The target is an LGFP repeat-containing protein from Mycobacteroides, possibly a single domain of it. The site spans helices, strands and loops, mixing aromatic side chains with charged and polar ones.

Target sequence: MAKWNTLNDVQKKDLGAPYDNQKETLDRSGVYQQFDGGVLIYRNGEPVYFVWGKIRDTWNENQASQGKLGYPTADEVTESDGSFKSTFEHGTITFKVGDADAKVSLTN

The binder is an antibody Fv, starting from: VH: EVQLVQSGAEVKKPGASVKVSCKASGYNFTFSLLHWVRQAPGQGLEWIGGIYPRHRGPIYRRKFQGRVTMTADTSTSTVYMELSSLRSEDTAVYYCARLLPLDHSYWGQGTLVTVSS VL: DVQVTQSPSSLSASVGDRVTITCRSSQSVNPLLFGNTLSWYLHKPGKAPQLLIYEVSNRASGVPDRFSGSGSGTDFTLTISSLQPEDFATYYCMQDRNSRLTFGQGTKVEIK

The predicted pose of the binder on its target:
């Protein structure tokens, strides 16, 4: 079953159109596809998540799924203080509107 | 078909502000980063900053921090770049651009801003 | 402070000449899973910049075979194997780092 079909209508609208083909990650441990609104990605055997905006940019600079943070493990959430947080296998990235950069926090 | 259509030329005096618009179509405007780049006469291309139209906020080149404000209106798919405290060296053609990975590079037609006494 | 420096700043050449333009970044350009890291643009007066090369060495759609890019680390090269009349323009390398763009100062290629 294509994991992309598990998205709800709001997620599909936010995602927009793909601008590249579906690809395996470099070590072939997962699959991703890039869209107008961000990237959809999953580790093999896990749910699909999407990462976008400044958090995606920061994650990419840390080698994305292939780097120290690993794959996303949840979709982005808005924290009680209005900042945005994405959770990865080995840490988090948090971004507060108005900050110059997102903040990486590793858990291992 | 991605299109970026900019507002018309502006003439301003030193110390004033200018606001240039860029109306986007043909892609998901709300989540996609839109850049502003300028070229002064006889000079190279210079990045000013960019904005994710959704509430992710703008990214400014440090040189322009404090003088530039970028905003977006998702109901009209329009990004605005406002530059304040204008100087003669701010005379340039200003471009908006959508620069995705791979060969997806789309530019507006440019907006000439002239700053003169 | 990322700096991107092109060489030469200008050159004169004839149709048919081989042209080489170099670009040096003050910080290493690493491959990224999701994107362009170093690109080359062509810019003519009165027109918007045109993408020639993305991700160091890939020609953009519709760009002729005479354009090629190479390099790694901090040093990159754009080559035009046989200059054509439409190639007289200003060329820029551009580094994209965490959605912040840095252009080289440009190389103006003029008719001899």
């Amino acid at each position: 079953m294509a994991k992309w079909n598990t998205l709800n209508d709001v997620q599909k609208k936010d995602l927009g159109a793909p601008y590249d083909n579906q690809k395996e990650t470099l070590d072939r441990s997962g699959v991703y596809q890039q869209f107008d609104g961000g990237v959809l990605i999953y580790r093999n055997g896990e749910p699909v998540y999407f990462v976008w905006g400044k958090i995606r940019d920061t994650w990419n600079e840390n080698q994305a799924s292939q780097g120290k943070l690993g794959y996303p493990t949840a979709d982005e959430v808005t924290e009680s203080d209005g900042s945005f947080k994405s959770t990865f296998e080995h840490g988090t990235i948090t971004f507060k509107v108005g900050d110059a950069d997102a903040k990486v926090s590793l858990t291992n | 078909e991605v299109q970026l259509v900019q507002s018309g030329a502006e003439v301003k005096k030193p110390g004033a502000s200018v606001k240039v618009s860029c109306k986007a179509s043909g892609y998901n405007f709300t989540f996609s980063l839109l850049h502003w780049v300028r070229q002064a006469p006889g000079q190279g291309l210079e990045w000013i900053g960019g904005i994710y139209p959704r509430h992710r906020g703008p990214i400014y080149r440090r040189k322009f921090q404090g003088r530039v404000t970028m905003t977006a209106d998702t109901s009209t798919s329009t990004v605005y770049m406002e530059l304040s405290s204008l100087r003669s060296e701010d005379t340039a053609v200003y471009y908006c651009a959508r620069l995705l990975p791979l060969d997806h590079s789309y530019w507006g037609q440019g907006t000439l801003v002239t700053v003169s006494s | 402070d990322v700096q991107v420096t092109q060489s030469p700043s200008s050159l004169s050449a004839s149709v048919g000449d081989r042209v080489t333009i170099t670009c040096r970044s003050s910080q290493s350009v690493n491959p990224l899973l999701f994107g362009n890291t170093l690109s080359w643009y062509l810019h003519k007066p009165g027109k918007a910049p045109q993408l020639l090369i993305y991700e160091v060495s890939n020609r953009a759609s519709g760009v002729p075979d005479r354009f090629s890019g190479s390099g790694s680390g901090t040093d990159f090269t754009l080559t035009i194997s046989s200059l054509q009349p439409e190639d007289f323009a200003t060329y820029y390398c551009m580094q994209d780092r965490n959605s912040r763009l840095t252009f080289g100062q440009g190389t103006k290629v003029e008719i001899k």

None of these binders has been made or tested, so all structures and binding effects are computed predictions. Binder residues carry H: for the heavy chain or L: for the light chain, and residues without a prefix belong to the target. Numbering is sequential along each chain. Every mutant is built from, and compared with, the parent sequence, meaning the best design so far.

How is binding affected by L:Phe34Gly?

Prediction: Negatively, by a large margin. In CDR-L1, L:Phe34 rests against the target's Tyr32, Gln34, Val39, Trp59, Asn60 and Ala64, and its backbone hydrogen-bonds to Asn60. With glycine, the binder cannot be placed reliably on the target, plausibly because nothing is left to cover this partly hydrophobic patch.

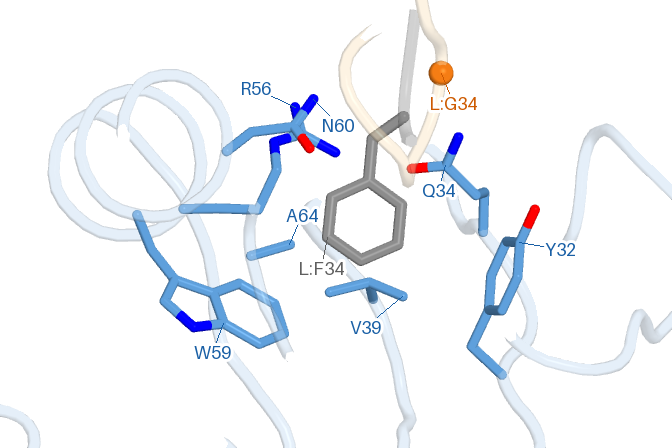
L:Phe34Gly near Tyr32, Val39 and Trp59, with the old side chain gray, the new residue orange and target residues blue. Dashes in these pictures mark polar contacts in a single prediction; the text follows the consensus of the predictions, so the two can differ.

Does H:Tyr52Phe favour or disfavour binding to the target?

Prediction: It disfavours binding. The CDR-H2 tyrosine lies against Gly53 and hydrogen-bonds to Asp57. Phenylalanine, lacking the hydroxyl, meets Gly37 instead, and H:Arg56 leaves Trp52. The cost may come from the missing bond with little to compensate for it.

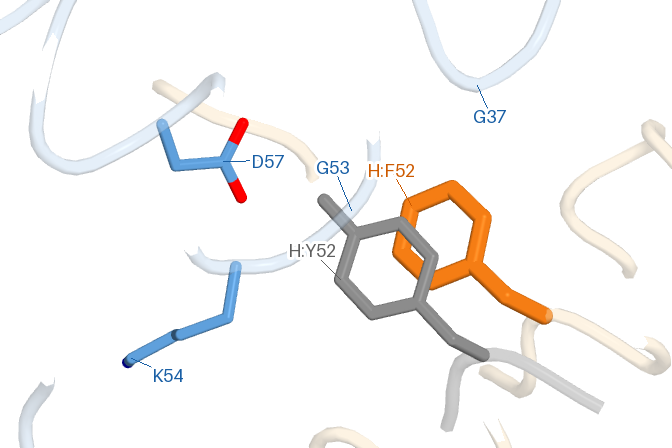
H:Tyr52Phe with the target's Gly37, Gly53 and Asp57.

If the parent sequence acquires L:Phe34Glu, which way does binding move?

Prediction: Steeply downward, most likely. No dependable model of the complex emerges, so the new contacts are unknown. A carboxylate is probably a poor substitute for a ring beside Val39 and Trp59, since burying a charge means stripping away its water.

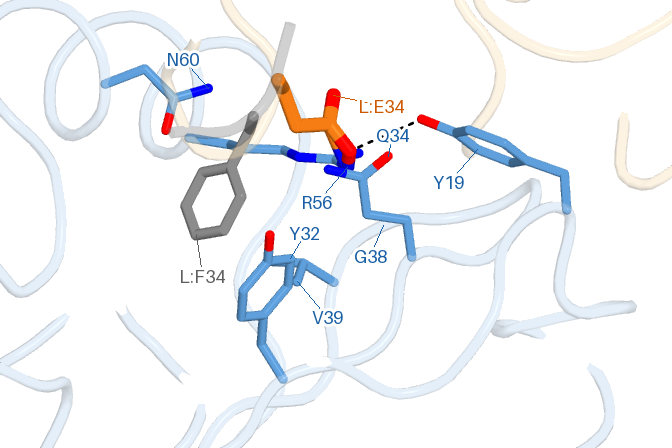
L:Phe34Glu with the target's Tyr32, Gln34, Val39 and Asn60.

With H:Tyr52Lys, would the binder hold the target more firmly?

Prediction: No, less firmly. Lysine could in principle pair with Asp57, but here it only grazes Asp36 and keeps none of the tyrosine's contacts. In CDR-H3, H:Leu102 also parts from Asp20, and H:His104 from Tyr19.

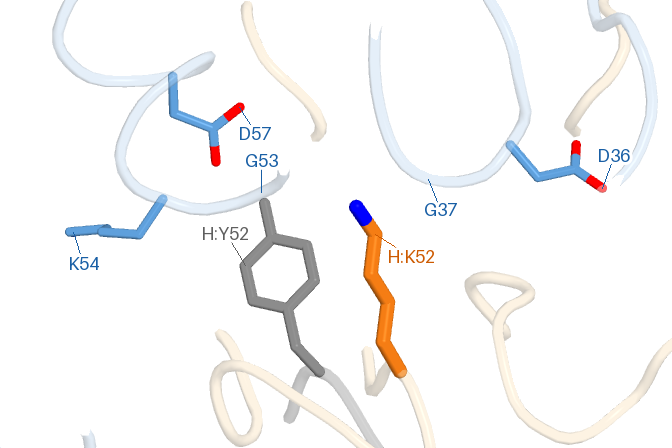
H:Tyr52Lys with the target's Asp36, Gly53 and Asp57.

What is the net effect of altering the parent sequence to give H:Phe31Lys/H:His55Phe?

Prediction: A net loss in binding. H:Phe31 in CDR-H1 touches Asp14 and Gly37, whereas lysine lies along Asp14 and Trp52 and forms a salt bridge with Asp14. In CDR-H2, H:His55 sits against Phe84, but its replacement merely brushes Trp52 and Val97. The new salt bridge evidently does not rescue the pair, and neither swap can be blamed alone.

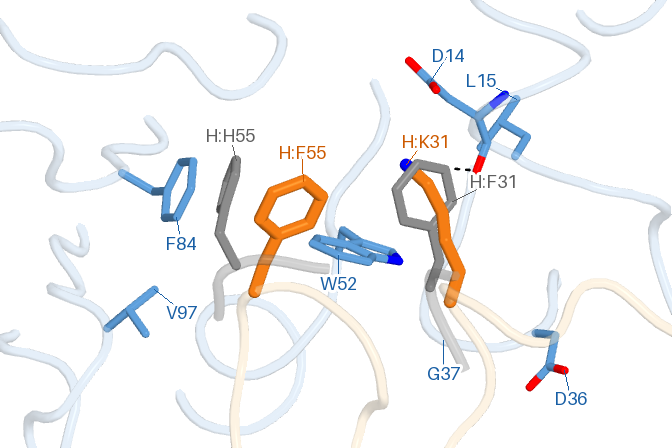
H:Phe31Lys/H:His55Phe with the target's Asp14, Trp52, Phe84 and Val97.

Does H:Asn28Ile/L:Arg100Gly strengthen the binder's hold?

Prediction: No, binding gets much weaker. H:Asn28 in CDR-H1 hydrogen-bonds to the backbone of Lys13 and Asp14, while isoleucine, with no polar group, simply leans on Lys13. The glycine in CDR-L3 removes a positive charge near Lys54 and makes no lasting contact. Any relief from repulsion seems outweighed, perhaps by the lost bonds and by H:Leu100 and H:His104 leaving Tyr19.

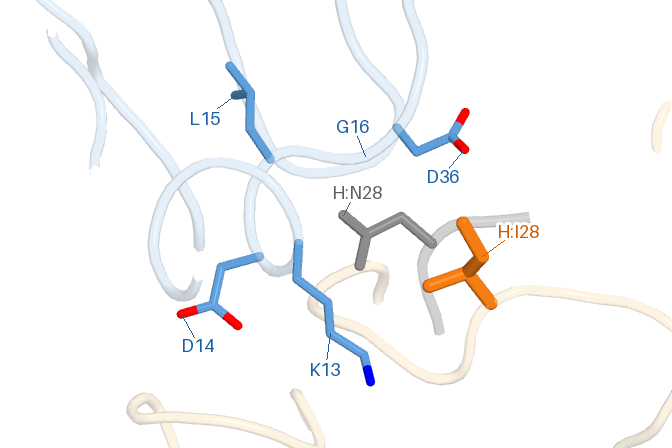
H:Asn28Ile with the target's Lys13, Asp14 and Gly16.

How is binding affected by H:Tyr52Glu?

Prediction: It isn't, really. Glutamate gives up Gly53 and Asp57 and finds no stable partner. However, H:His55 gains hydrogen bonds to Glu76 and the Lys54 backbone, so a rearranged CDR-H2 may offset the loss. The parent sequence keeps its tyrosine.

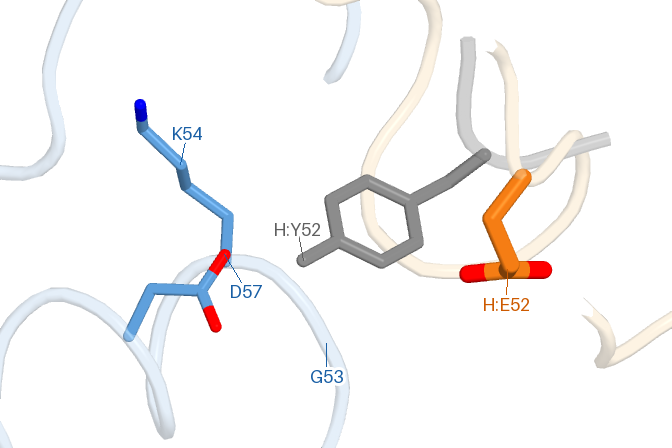
H:Tyr52Glu with the target's Gly53, Lys54 and Asp57.

Does H:Leu102Phe favour or disfavour binding?

Prediction: It favours binding. This CDR-H3 position moves from Asp20 to Tyr19, and an aromatic neighbour probably suits a nonpolar side chain better than a carboxylate does. Elsewhere, H:Tyr52 settles against Lys54 and Asp57, although H:Arg56 loses its salt bridge to Glu76. The swap joins the parent sequence.

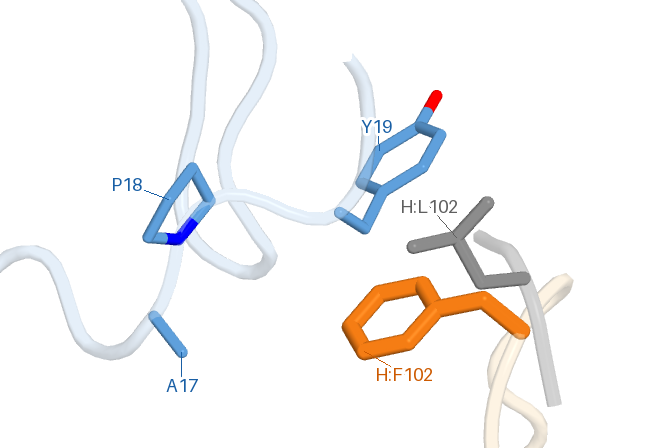
H:Leu102Phe with the target's Ala17, Pro18 and Tyr19.

Suppose the parent sequence acquires L:Val56Ile: where does binding go?

Prediction: Downward, most likely. Neither side chain at this CDR-L2 position stays in touch with the target. H:His55 loses its packing against Lys54, but the contacts offer no direct explanation.

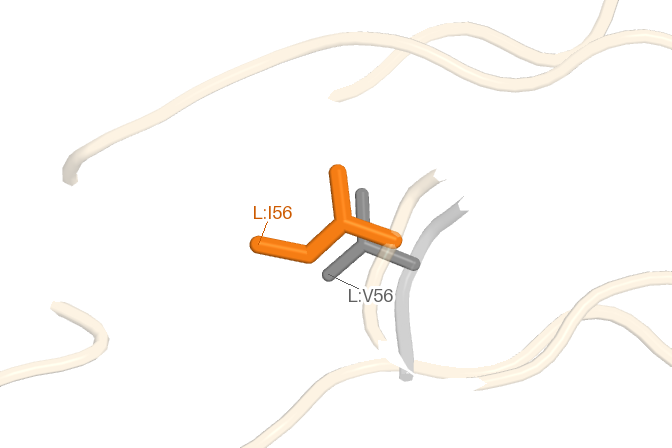
L:Val56Ile, with no target residue near enough to be drawn.

Would a binder carrying H:Asn28Phe hold on more firmly?

Prediction: No, far less firmly. Asparagine nestles against Asp14 and hydrogen-bonds to its backbone, while phenylalanine only rests on Gly16. Because this swap comes alone, it suggests that a small polar side chain able to reach the backbone matters more here than hydrophobic bulk.

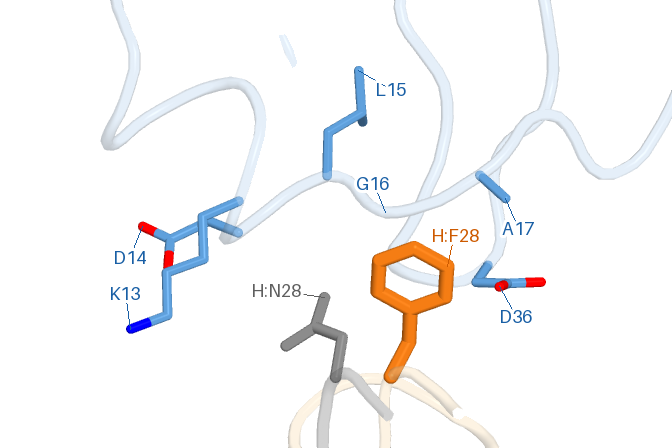
H:Asn28Phe with the target's Asp14, Leu15 and Gly16.

What is the net effect of introducing H:Tyr52Gln?

Prediction: A large net loss in binding. In the current parent sequence, the tyrosine spans Gly53, Lys54 and Asp57 and hydrogen-bonds to Arg56 and Asp57. Glutamine only skims Trp52 and Gly53, and the backbone bond from H:Pro58 to Lys54 disappears. Polarity alone apparently cannot reproduce the ring's reach and surface.

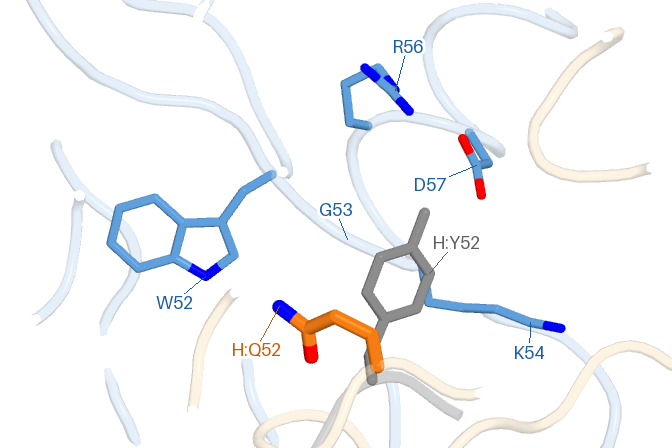
H:Tyr52Gln with the target's Trp52, Gly53, Arg56 and Asp57.

Does H:Pro53Val/L:Leu32His strengthen the hold on the target?

Prediction: Yes, it strengthens binding. In CDR-H2, valine lightly touches Trp52 where proline has no regular contact, and neighbouring H:Tyr52 now meets Trp52 too. In CDR-L1, histidine trades the leucine's contact with Asn60 for Leu26, and the L:Gly35 backbone gains a hydrogen bond to Gln34. Both loops may sit better, though the credit cannot be divided. Both swaps are carried forward.

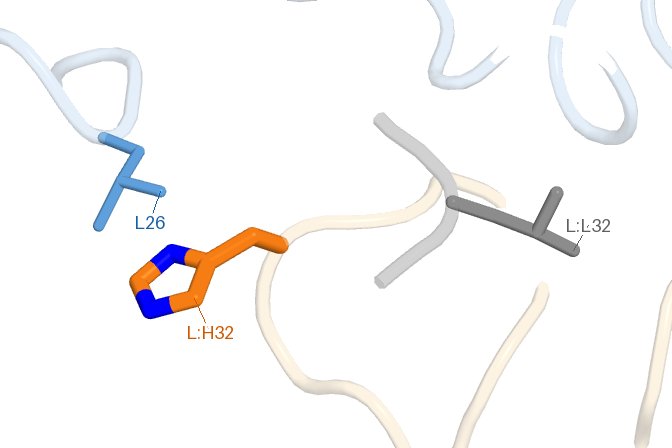
L:Leu32His with the target's Leu26.

How does binding respond to H:Asn28Thr/L:Phe34Pro?

Prediction: It hardly changes. Threonine loses the bond to the Asp14 backbone but keeps the one to Lys13. Proline gives up Ile41, Trp59 and Ala64, yet still covers Tyr32, Gln34 and Val39 and retains the backbone bond to Asn60. Each seems to preserve the core of its position's role, but neither is adopted.

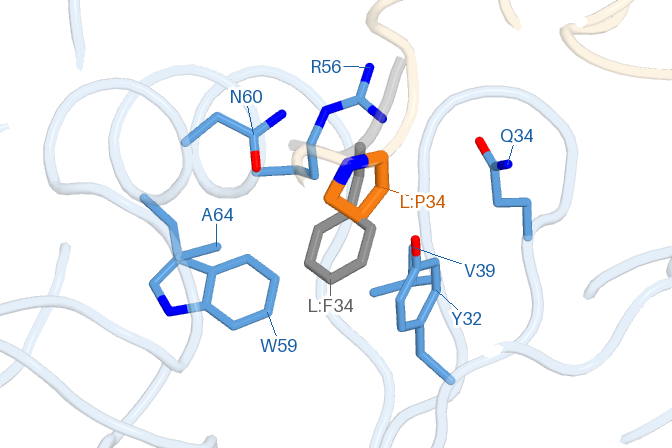
L:Phe34Pro with the target's Tyr32, Gln34, Val39 and Trp59.

Is binding favoured or disfavoured by H:His55Gln/H:His104Arg?

Prediction: Neither. Glutamine does much of what H:His55 does, lying against Trp52, Gly53, Phe84 and Phe95 and hydrogen-bonding to Glu76 and the Lys54 backbone. Neither H:His104 nor the arginine engages the target consistently. That similarity probably explains the tie, and the parent sequence stands.

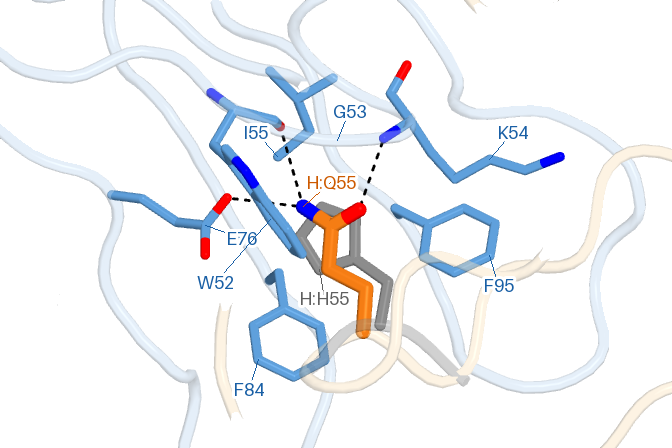
H:His55Gln with the target's Trp52, Lys54, Glu76 and Phe84.

If the parent sequence takes on H:Leu33Gly/L:Phe34Met, which direction does binding move?

Prediction: Sharply downward, most likely. Glycine in CDR-H1 keeps the backbone bond to Asp36 but loses the leucine's contact with Gly37. Methionine covers much of the phenylalanine's patch, missing Gln34 and Ala64. H:Tyr52 also leaves Trp52 and Gly53, and H:Asn28 loses its bond to Asp14. Glycine may loosen the heavy-chain loops, but the effects of the swaps are not separated.

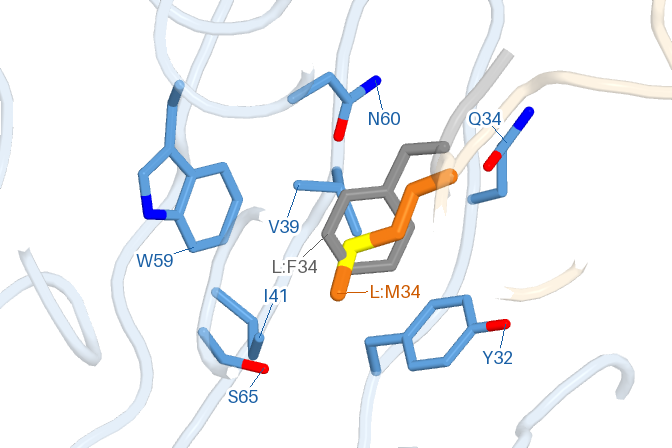
L:Phe34Met with the target's Tyr32, Val39, Ile41 and Trp59.

Given L:Asn98Ala, would the binder grip the target more firmly?

Prediction: Yes, more firmly. The CDR-L3 asparagine hydrogen-bonds to Asn60 and the Asp57 backbone, whereas alanine scarcely reaches Asp57. Meanwhile H:Asn28 gains a bond to the Leu15 backbone and H:Leu100 meets Pro18. The old bonds may barely repay the cost of shedding water, or the smaller residue may let the binder settle differently. The alanine enters the parent sequence.

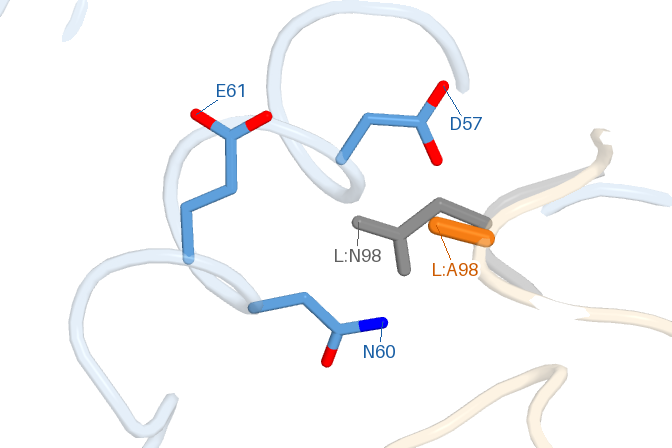
L:Asn98Ala with the target's Asp57, Asn60 and Glu61.

What is the net effect when the parent sequence becomes the H:Tyr52Val mutant?

Prediction: A large net loss in binding. Tyrosine now touches Gly37, Trp52, Gly53, Lys54 and Asp57, with hydrogen bonds to Arg56 and Asp57. Valine retains only Gly53, and nearby H:Arg54 and H:His55 lose Phe84 and Trp52 respectively. The short, branched side chain seems unable to span this surface.

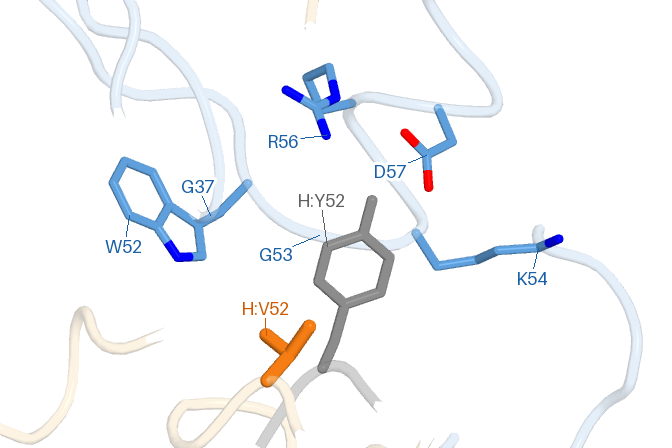
H:Tyr52Val with the target's Trp52, Gly53, Arg56 and Asp57.

Does H:Asn28Thr/L:Phe34Pro strengthen binding now that the parent sequence carries L:Ala98?

Prediction: No, binding gets weaker. H:Asn28 here bonds to the backbone of Asp14 and Leu15, while threonine makes only glancing contact with Asp14. Proline keeps Tyr32, Val39 and the bond to Asn60, but loses Gln34, Trp59 and Ala64. The pair preserves less than it does in the earlier background, which may be why it now carries a cost.

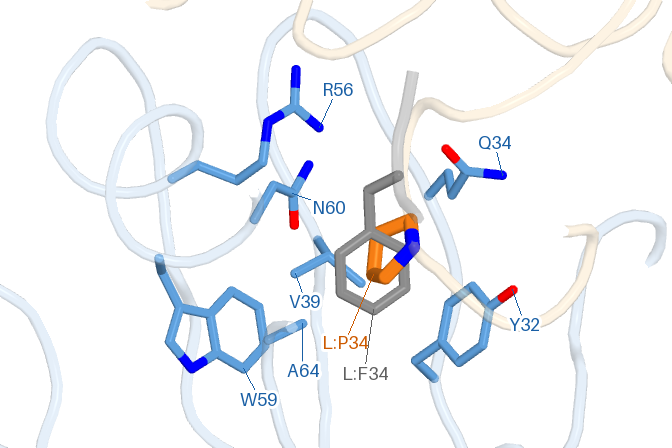
L:Phe34Pro with the target's Tyr32, Val39, Asn60 and Ala64.

The best design in the series carries H:Pro53Val/H:Leu102Phe/L:Leu32His/L:Asn98Ala and is predicted to bind far better than the start, with a confidently modelled interface.

Its sequence: VH: EVQLVQSGAEVKKPGASVKVSCKASGYNFTFSLLHWVRQAPGQGLEWIGGIYVRHRGPIYRRKFQGRVTMTADTSTSTVYMELSSLRSEDTAVYYCARLLPFDHSYWGQGTLVTVSS VL: DVQVTQSPSSLSASVGDRVTITCRSSQSVNPHLFGNTLSWYLHKPGKAPQLLIYEVSNRASGVPDRFSGSGSGTDFTLTISSLQPEDFATYYCMQDRASRLTFGQGTKVEIK

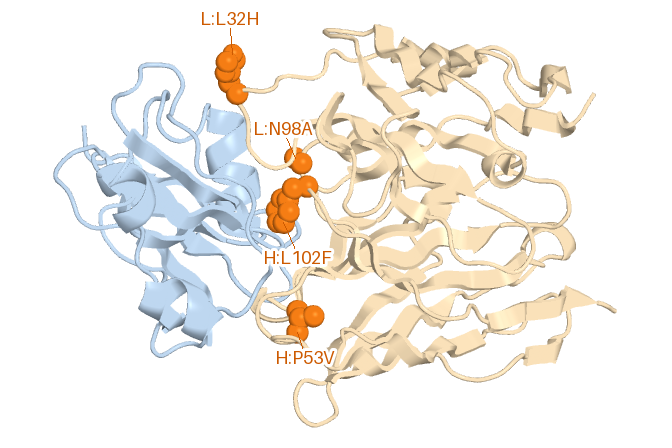
The whole final complex, with the target pale blue, the binder pale orange and side chains that differ from the start as orange spheres.

Against this target, the predictions favour aromatic side chains on separate patches: L:Phe34 against Tyr32, Val39 and Trp59, H:Phe102 around Pro18 and Tyr19, and H:Tyr52 across Trp52 to Lys54, with hydrogen bonds to Arg56 and Asp57. Alongside these, they favour polar residues that reach the target's backbone, namely H:Asn28 at Asp14 and Leu15, and H:His55 at Lys54, where glutamine also appears acceptable. H:Arg98 forms a salt bridge with Asp36 in both the starting and final designs, though no mutant tests it. The predictions also prefer a small L:Ala98, and H:Val53 together with L:His32.

They argue against glycine or glutamate in place of L:Phe34, bulky hydrophobic residues in place of H:Asn28, and replacing H:Tyr52, where only glutamate breaks even, and that in the starting background. Swaps that look harmless in one parent sequence can lower predicted binding in another, so each is best judged in the design that will carry it.